The target is a DUF7718 domain-containing protein.

Target sequence: MRITKERIWVHKNEVLDSIEVLEGNKIQFFSYTYKVLSEGSWVPLVRFDNWEIGPHFDKYDENGSLLEQKPCPKKSLKQVAGLVKEFRKNLLTMDISAL

Starting minibinder: QSRKSLADLFVEFLERNLGIDPNFPPSDIPPELQEIVRRHGGKPMDPEMERDVRALIERRRRQ

Predicted structure:
Amino acid sequence: MRITKERIWVHKNEVLDSIEVLEGNKIQFFSYTYKVLSEGSWVPLVRFDNWEIGPHFDKYDENGSLLEQKPCPKKSLKQVAGLVKEFRKNLLTMDISAL
Amino acid sequence: QSRKSLADLFVEFLERNLGIDPNFPPSDIPPELQEIVRRHGGKPMDPEMERDVRALIERRRRQ
């Protein structure tokens, strides 16, 4: 059994933090948290984990409180990083100030 | 005027791009990890829980 930790920078002031607990090649526990740097602190937006109820993602409010929890298929760190990067790509092509 | 947060936008993106299974499958975490998770109230891995997981790893290495 071993722990692996990794921080992937997905955009300026935005990271995907990873904690995995592995047994051989099998990930037994994972937590992949998409965070933004706000006023000197990393604030979680969404976390993918499986630790209590199976694979799901959690949405957080500005105060770090859980707002929503939705089941999802199990994702690897690489898959979650891909989702965040694709989201950022779509966001860059979208003028969110257009309203 | 819509004033969506980044979290709102990302969750909408996820819902559009993921198949959502309406059922939460049971956790498959090994018993020793399950005990650590239970002691920490089912919260995400914080520094205290991480310390307990690392202590478990160290104990197993000495055996």

Every structure and binding outcome here is a computed prediction, not a measurement.

We begin with p.Leu6Phe + p.Leu33Met + p.Glu50Asp. In the parent, meaning our best design so far, binder Leu6 rests on target Leu45 and Phe87, Leu33 on target Val21, and Glu50 pairs with target Lys5. As a result of these substitutions, predicted affinity falls. The model cannot place this variant reliably, so the cause stays open and we keep the parent.

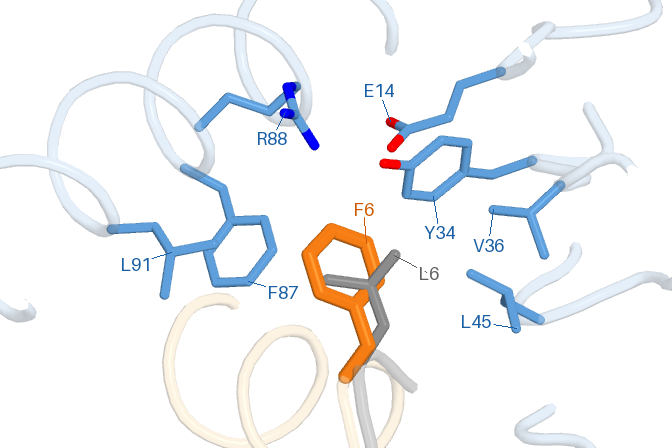
Here is p.Leu6Phe near target Leu45 and Phe87, with the old side chain gray, the new one orange and target residues blue. Each close-up shows one of several predicted models, with close polar atoms joined by dashes; only those that persist from model to model count as bonds in the text.

Next comes p.Val11Glu + p.Val53Trp. Binder Val11 lies against target Phe57 and Lys59, and Val53 against target Ile3. What this variant does to predicted binding is reduce it sharply. No dependable structure emerges, though a partly buried charge or an oversized ring could be responsible.

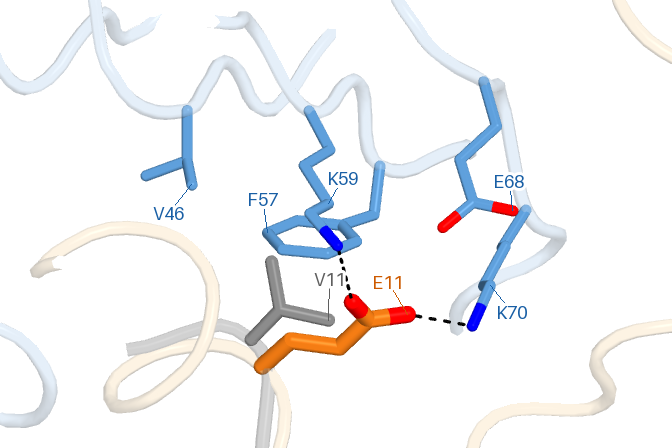
This is p.Val11Glu beside target Phe57, Lys59 and Lys70.

Now consider p.Phe13Met + p.Ile20Ala + p.Phe24Gly. Binder Phe13 touches target Leu83, Glu86 and Phe87, Ile20 grazes target Phe57 and Pro71, and Phe24 nestles among target Ile53, His56, Gln69, Lys70 and Pro71. Computed affinity stands far below the parent's. The binder's placement is uncertain, but all three side chains shrink, so lost nonpolar packing is plausible.

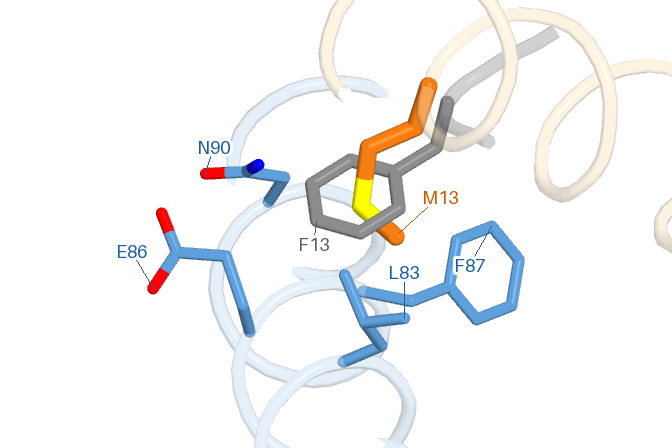
We see p.Phe13Met with target Leu83, Glu86 and Phe87.

In the binder's loops, we try p.Pro25Arg + p.Met45Glu. Pro25 sits on target Pro55, and Met45 on target Ile19 and Phe29. Following this step, the binder is predicted to bind more strongly, and it becomes the parent. Arg25 makes backbone-to-backbone hydrogen bonds with target Ile53 and Gly54, while Glu45 forms a salt bridge with target Arg47. Replacing proline frees a backbone amide, and the acid complements a positive charge; either could explain the gain.

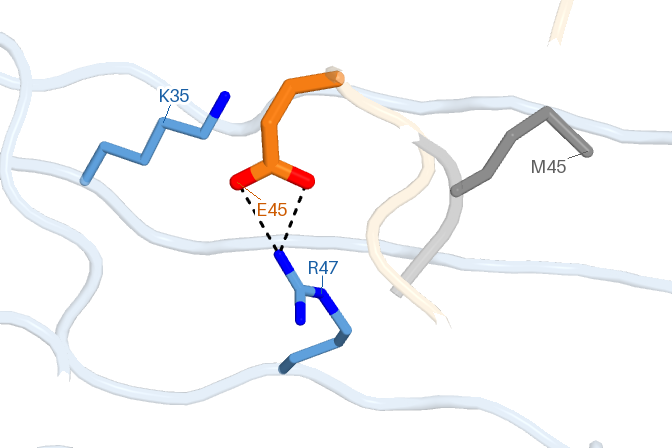
With the old binder laid onto the new pose, p.Met45Glu appears beside target Lys35 and Arg47.

We move to p.Gln34His + p.Val37Leu + p.Lys43Asn. On the binder's second helix, Gln34 brushes target Glu52 and Val37 meets target Phe29 and Trp51; the loop residue Lys43 has no lasting partner. Given these substitutions, modelled binding rises, and all three carry forward. His34 now lies against target Trp51, Leu37 keeps the valine's partners, and Asn43 stays unengaged. Fuller coverage of the tryptophan may be the benefit.

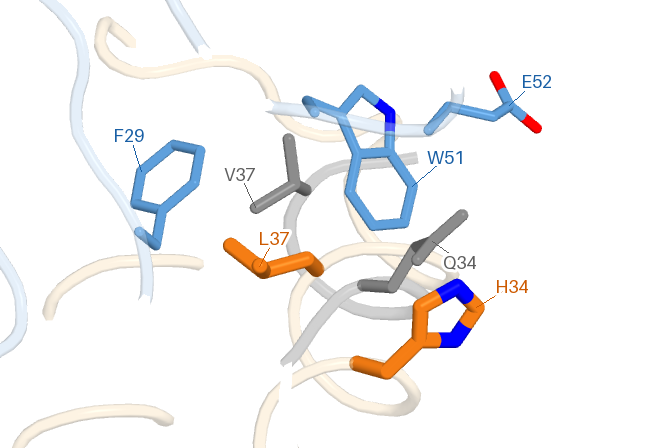
Target Phe29, Trp51 and Glu52 accompany p.Val37Leu + p.Gln34His.

Take p.Gln1Met + p.Leu37Val + p.Pro44Val. Binder Gln1 makes no steady contact, Leu37 covers target Phe29 and Trp51, and Pro44 touches target Ser31 and Arg47. The model says this step greatly weakens the interface. Binder Met1 remains free, Val37 keeps the same partners, and Val44 meets target Ile19, Phe29 and Ser31. Binder Glu45 also comes near target Asp17. That repulsion, a looser loop or the smaller residue at 37 might contribute.

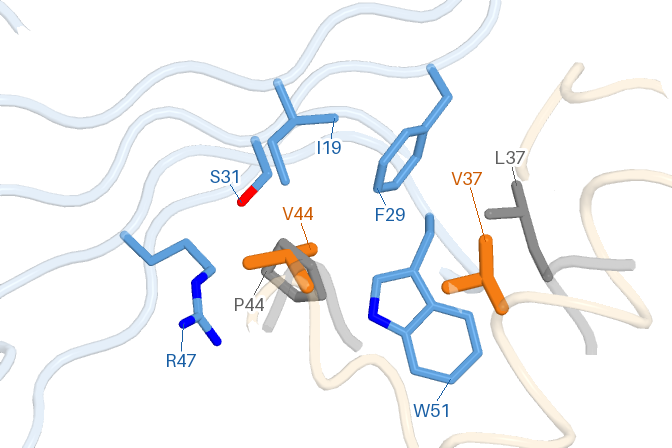
Here p.Pro44Val + p.Leu37Val appears with target Ile19, Phe29, Ser31 and Trp51.

What about p.Leu6Phe + p.Phe24Leu? Binder Leu6 contacts target Leu45 and Phe87, while Phe24 occupies its niche by target His56. As a result of this pair, much predicted affinity is lost. Phe6 adds contacts with target Glu14, Tyr34, Arg88 and Leu91, but Leu24 retains only target Ile53 and Pro71, and binder Phe10 loses target Phe48. Leucine may underfill the niche, and the new ring may displace the first helix.

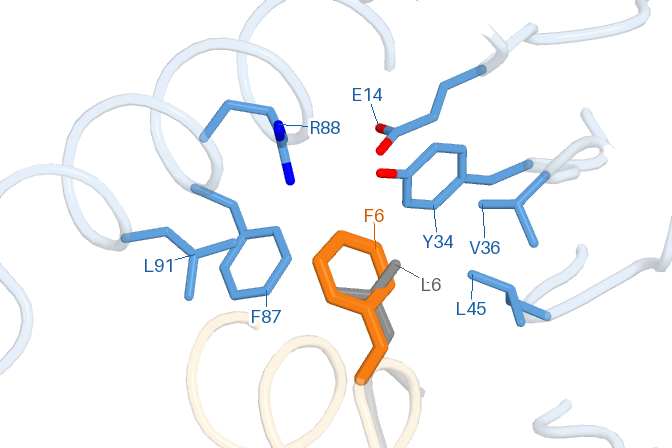
We see p.Leu6Phe among target Glu14, Tyr34, Leu45, Phe87, Arg88 and Leu91.

Our next step is p.Ile29Lys + p.Glu50Arg + p.Leu56Arg. Binder Ile29 leans on target Phe29 and Trp51, Glu50 pairs with target Lys5, and Leu56 touches target Met1. Its computed effect is to reduce binding greatly. The binder shifts: Lys29 pairs with target Asp58, Arg56 with target Glu52, and Arg50 reaches target Met1, while binder Arg25 and Ser27 lose backbone hydrogen bonds. The added positive charges probably suit the original arrangement poorly.

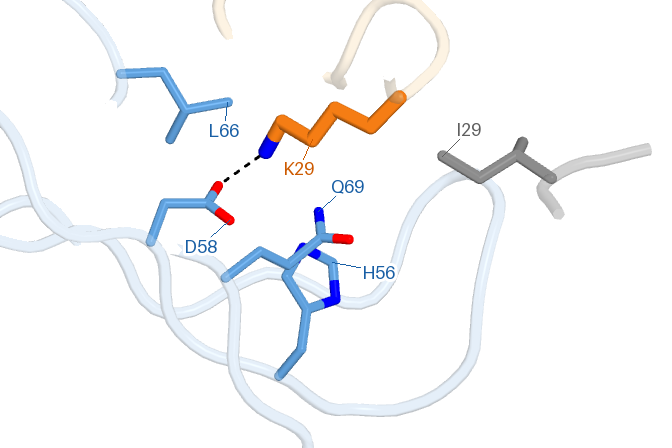
With the old binder overlaid on the new pose, p.Ile29Lys appears near target Asp58, Leu66 and Gln69.

Now we have p.Asn17Arg + p.Ile29Val + p.Met49Phe. Binder Asn17 has no regular partner, Ile29 contacts target Phe29 and Trp51, and Met49 skims target Ile19 and Phe29. Predicted affinity stands above the parent's, so this variant takes over. Arg17 forms a salt bridge with target Glu86, Val29 adds target Asn50, and Phe49 settles on target Phe29. Charge pairing and aromatic packing may outweigh some lost backbone bonding in the binder's loop, though no substitution is tested alone.

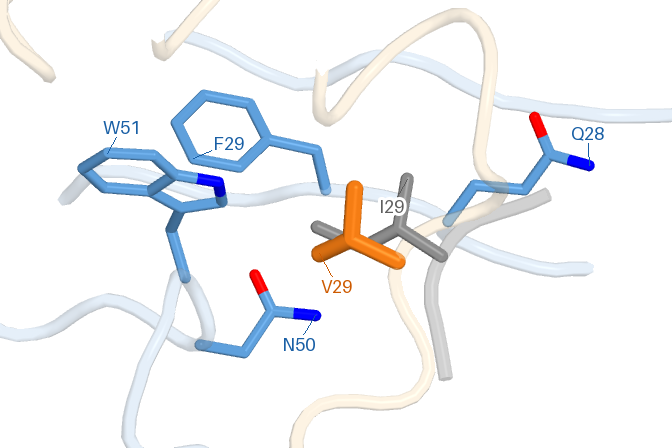
This is p.Ile29Val beside target Phe29, Asn50 and Trp51.

We turn to p.Asp21Ala + p.Glu45Asp + p.Leu56Glu. Binder Asp21 touches target Pro71 and Pro73, Glu45 bridges target Lys35 and Arg47 near target Asp17, and Leu56 meets target Met1. Following this step, the binder is expected to bind more weakly. Ala21 loses target Pro73, Asp45 keeps its salt bridges, and Glu56 still touches target Met1. Reduced packing or a charge against methionine could be the cost.

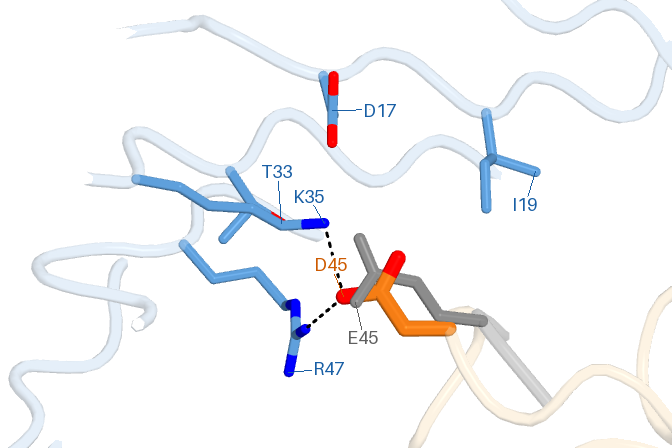
Target Asp17, Lys35 and Arg47 surround p.Glu45Asp.

Consider p.Leu6Ile + p.Phe24Met + p.Ser27Arg. Binder Leu6 lies on target Leu45 and Phe87, Phe24 fills its niche, and Ser27 touches target Glu52 and hydrogen-bonds to the backbone of target Asn50. Given these changes, modelled binding drops steeply. Ile6 keeps the leucine's partners, but Met24 and Arg27 hardly reach the target, and binder Arg25 loses its bond to target Gly54. The loop seems to lose its grip.

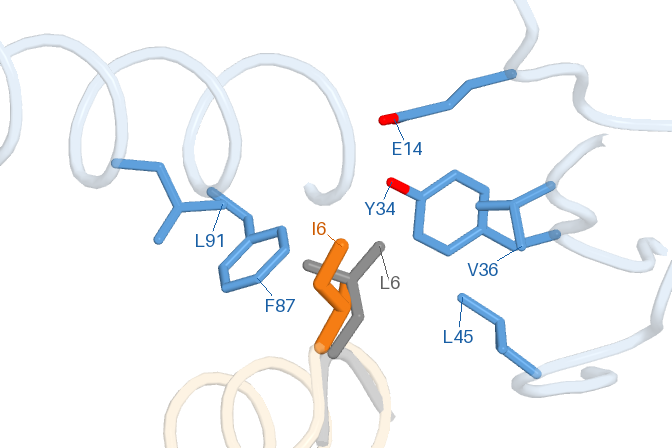
Here is p.Leu6Ile with target Leu45 and Phe87.

Next is p.Leu6Pro + p.Asp21Leu + p.Asn43Ser. Binder Leu6 again starts on target Leu45 and Phe87, Asp21 on target Pro71 and Pro73, and Asn43 just reaches target Arg47. The model says the interface becomes much weaker. It offers no trustworthy arrangement, but proline cannot donate a backbone hydrogen bond and may disturb the first helix.

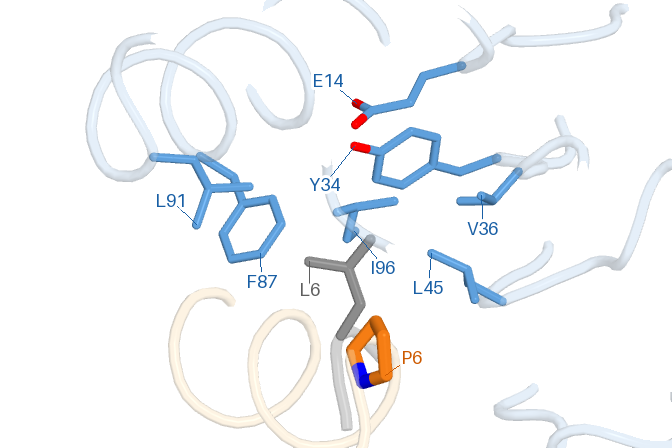
We see p.Leu6Pro near target Tyr34, Leu45 and Phe87.

Then comes p.Phe10Asp + p.Asn23Glu + p.Ser27Asn. Binder Phe10 sits among target Tyr34, Val46, Phe48, Val84 and Phe87, Asn23 grazes target Pro71, and Ser27 bonds to target Asn50. As a result of this step, a great deal of computed affinity is lost. Asp10 finds no stable contact, Glu23 stays marginal, and Asn27 lacks the serine's hydrogen bond. Binder Ala7 and Asp8 also release target Lys59. Most likely the hydrophobic pocket rejects a charge, loosening the helix.

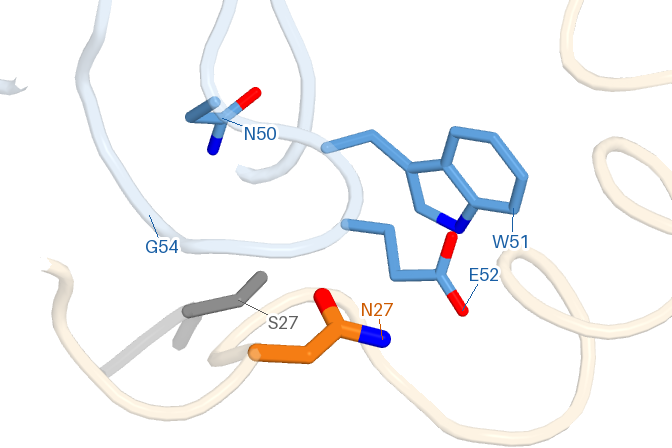
This is p.Ser27Asn beside target Asn50 and Glu52.

With p.Arg25Pro + p.Glu45Met, we restore two starting residues. Binder Arg25 bonds to the backbone of target Gly54 and touches target Pro73, while Glu45 pairs with target Lys35 and Arg47. What this does to predicted binding is reduce it severely. Pro25 returns to target Pro55, and Met45 lies on target Asp17 and Ile19. The lost polar interactions probably matter, though again the two positions change together.

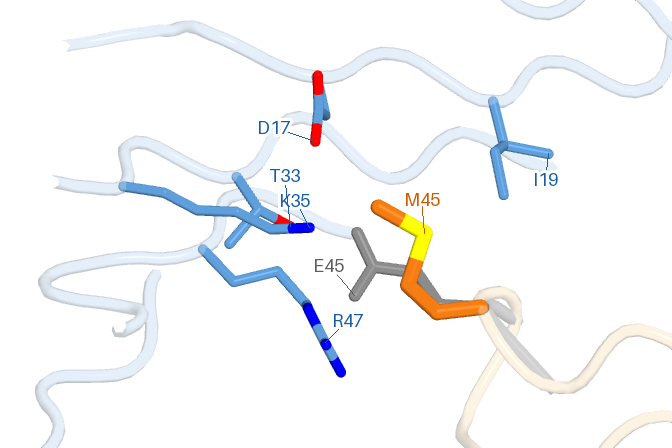
Here p.Glu45Met appears among target Asp17, Ile19, Lys35 and Arg47.

On the second helix, we try p.His34Phe + p.Leu37Glu. Binder His34 touches and hydrogen-bonds to target Trp51, and Leu37 covers target Phe29 and Trp51. Expected affinity stands far below the parent's. Without a reliable structure, we can only suspect the missing hydrogen bond or an acid facing aromatic rings.

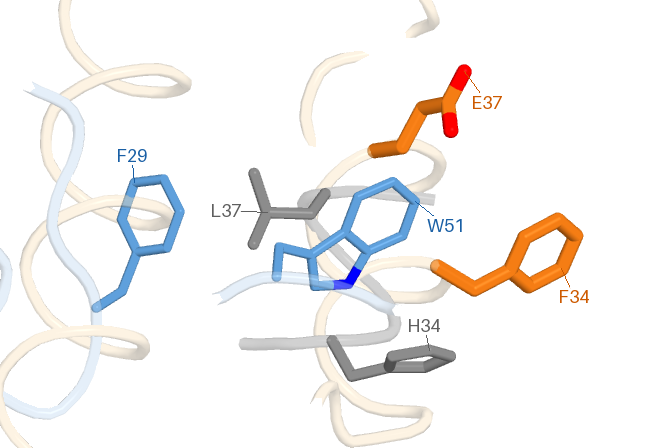
Laid onto the parent's pose, p.Leu37Glu + p.His34Phe appears with target Phe29 and Trp51.

Now take p.Ala7Trp + p.His34Val + p.Pro44Tyr. Binder Ala7 fits against target Leu45 and Lys59, His34 holds target Trp51, and Pro44 meets target Ile19, Phe29 and Ser31. Following these substitutions, the binder is predicted to bind far more weakly. Trp7 hydrogen-bonds to the target backbone at Pro44 and Tyr60, and binder Tyr44 to target Ser31 and Thr33. Yet Val34 scarcely reaches target Trp51, and binder Phe10 and Val11 lose contacts. The new bonds may come at the expense of established packing.

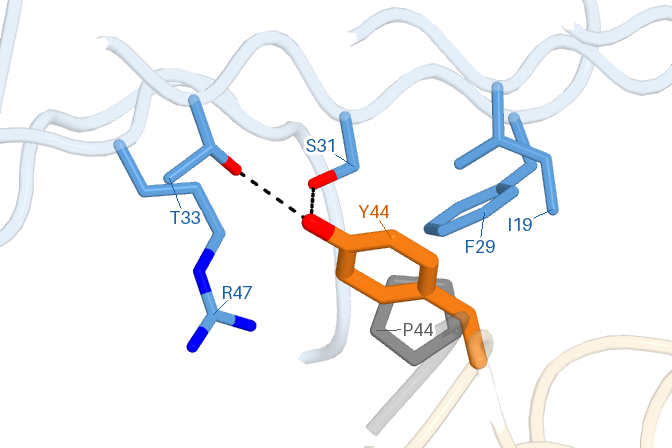
Target Ile19, Ser31, Thr33 and Arg47 accompany p.Pro44Tyr.

We come to p.Leu37Ala + p.Glu50Asn + p.Arg60Phe. Binder Leu37 covers target Phe29 and Trp51, while on the third helix Glu50 pairs with target Lys5 and Arg60 with target Glu23. Given this step, computed binding drops sharply. The arrangement is uncertain, but trimming the leucine and removing those charges could loosen two helices together.

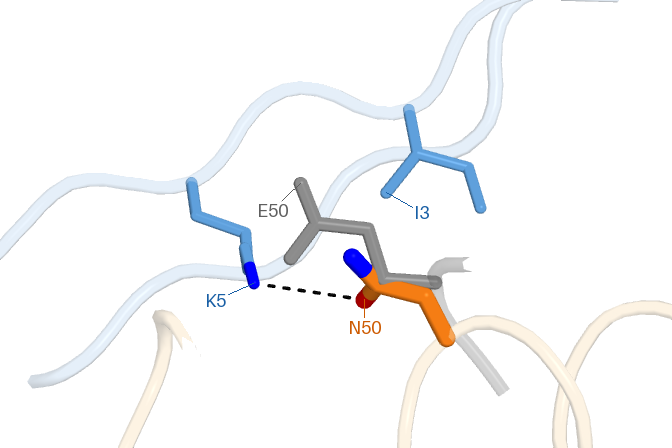
This is p.Glu50Asn beside target Ile3 and Lys5.

The best design therefore carries p.Asn17Arg + p.Pro25Arg + p.Ile29Val + p.Gln34His + p.Val37Leu + p.Lys43Asn + p.Met45Glu + p.Met49Phe, and is predicted to bind far better than the start.

Its sequence is: QSRKSLADLFVEFLERRLGIDPNFRPSDVPPELHEILRRHGGNPEDPEFERDVRALIERRRRQ

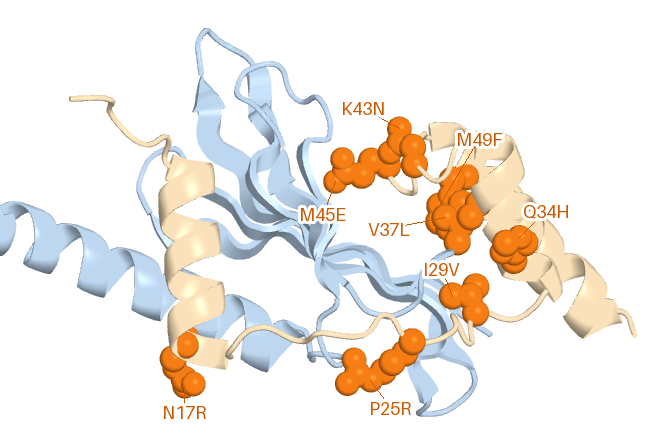
The final complex shows the target in pale blue, the binder in pale orange and side chains changed from the start as orange spheres.

So what does this target want? Because substitutions always came in groups, our reading of each position is an inference. The predictions favor a nonpolar face on the binder's first helix, with Leu6, a small Ala7, Val11 and aromatic Phe10 and Phe13, edged by Asp8, Glu15 and Arg17 pairing with target Lys59, Lys70 and Glu86. In the following binder loop, they favor phenylalanine at 24, a backbone free to hydrogen-bond at 25 and a small serine at 27.

Around target Phe29 and Trp51, they favor binder Val29, Leu37 and Phe49 with a hydrogen-bonding His34. They also favor binder acids at 45 and 50 and a base at 60, each facing opposite charge. They disfavor charges on the nonpolar patches, proline at binder positions 6 or 25, and bulky residues that gain contacts while dislodging their neighbors.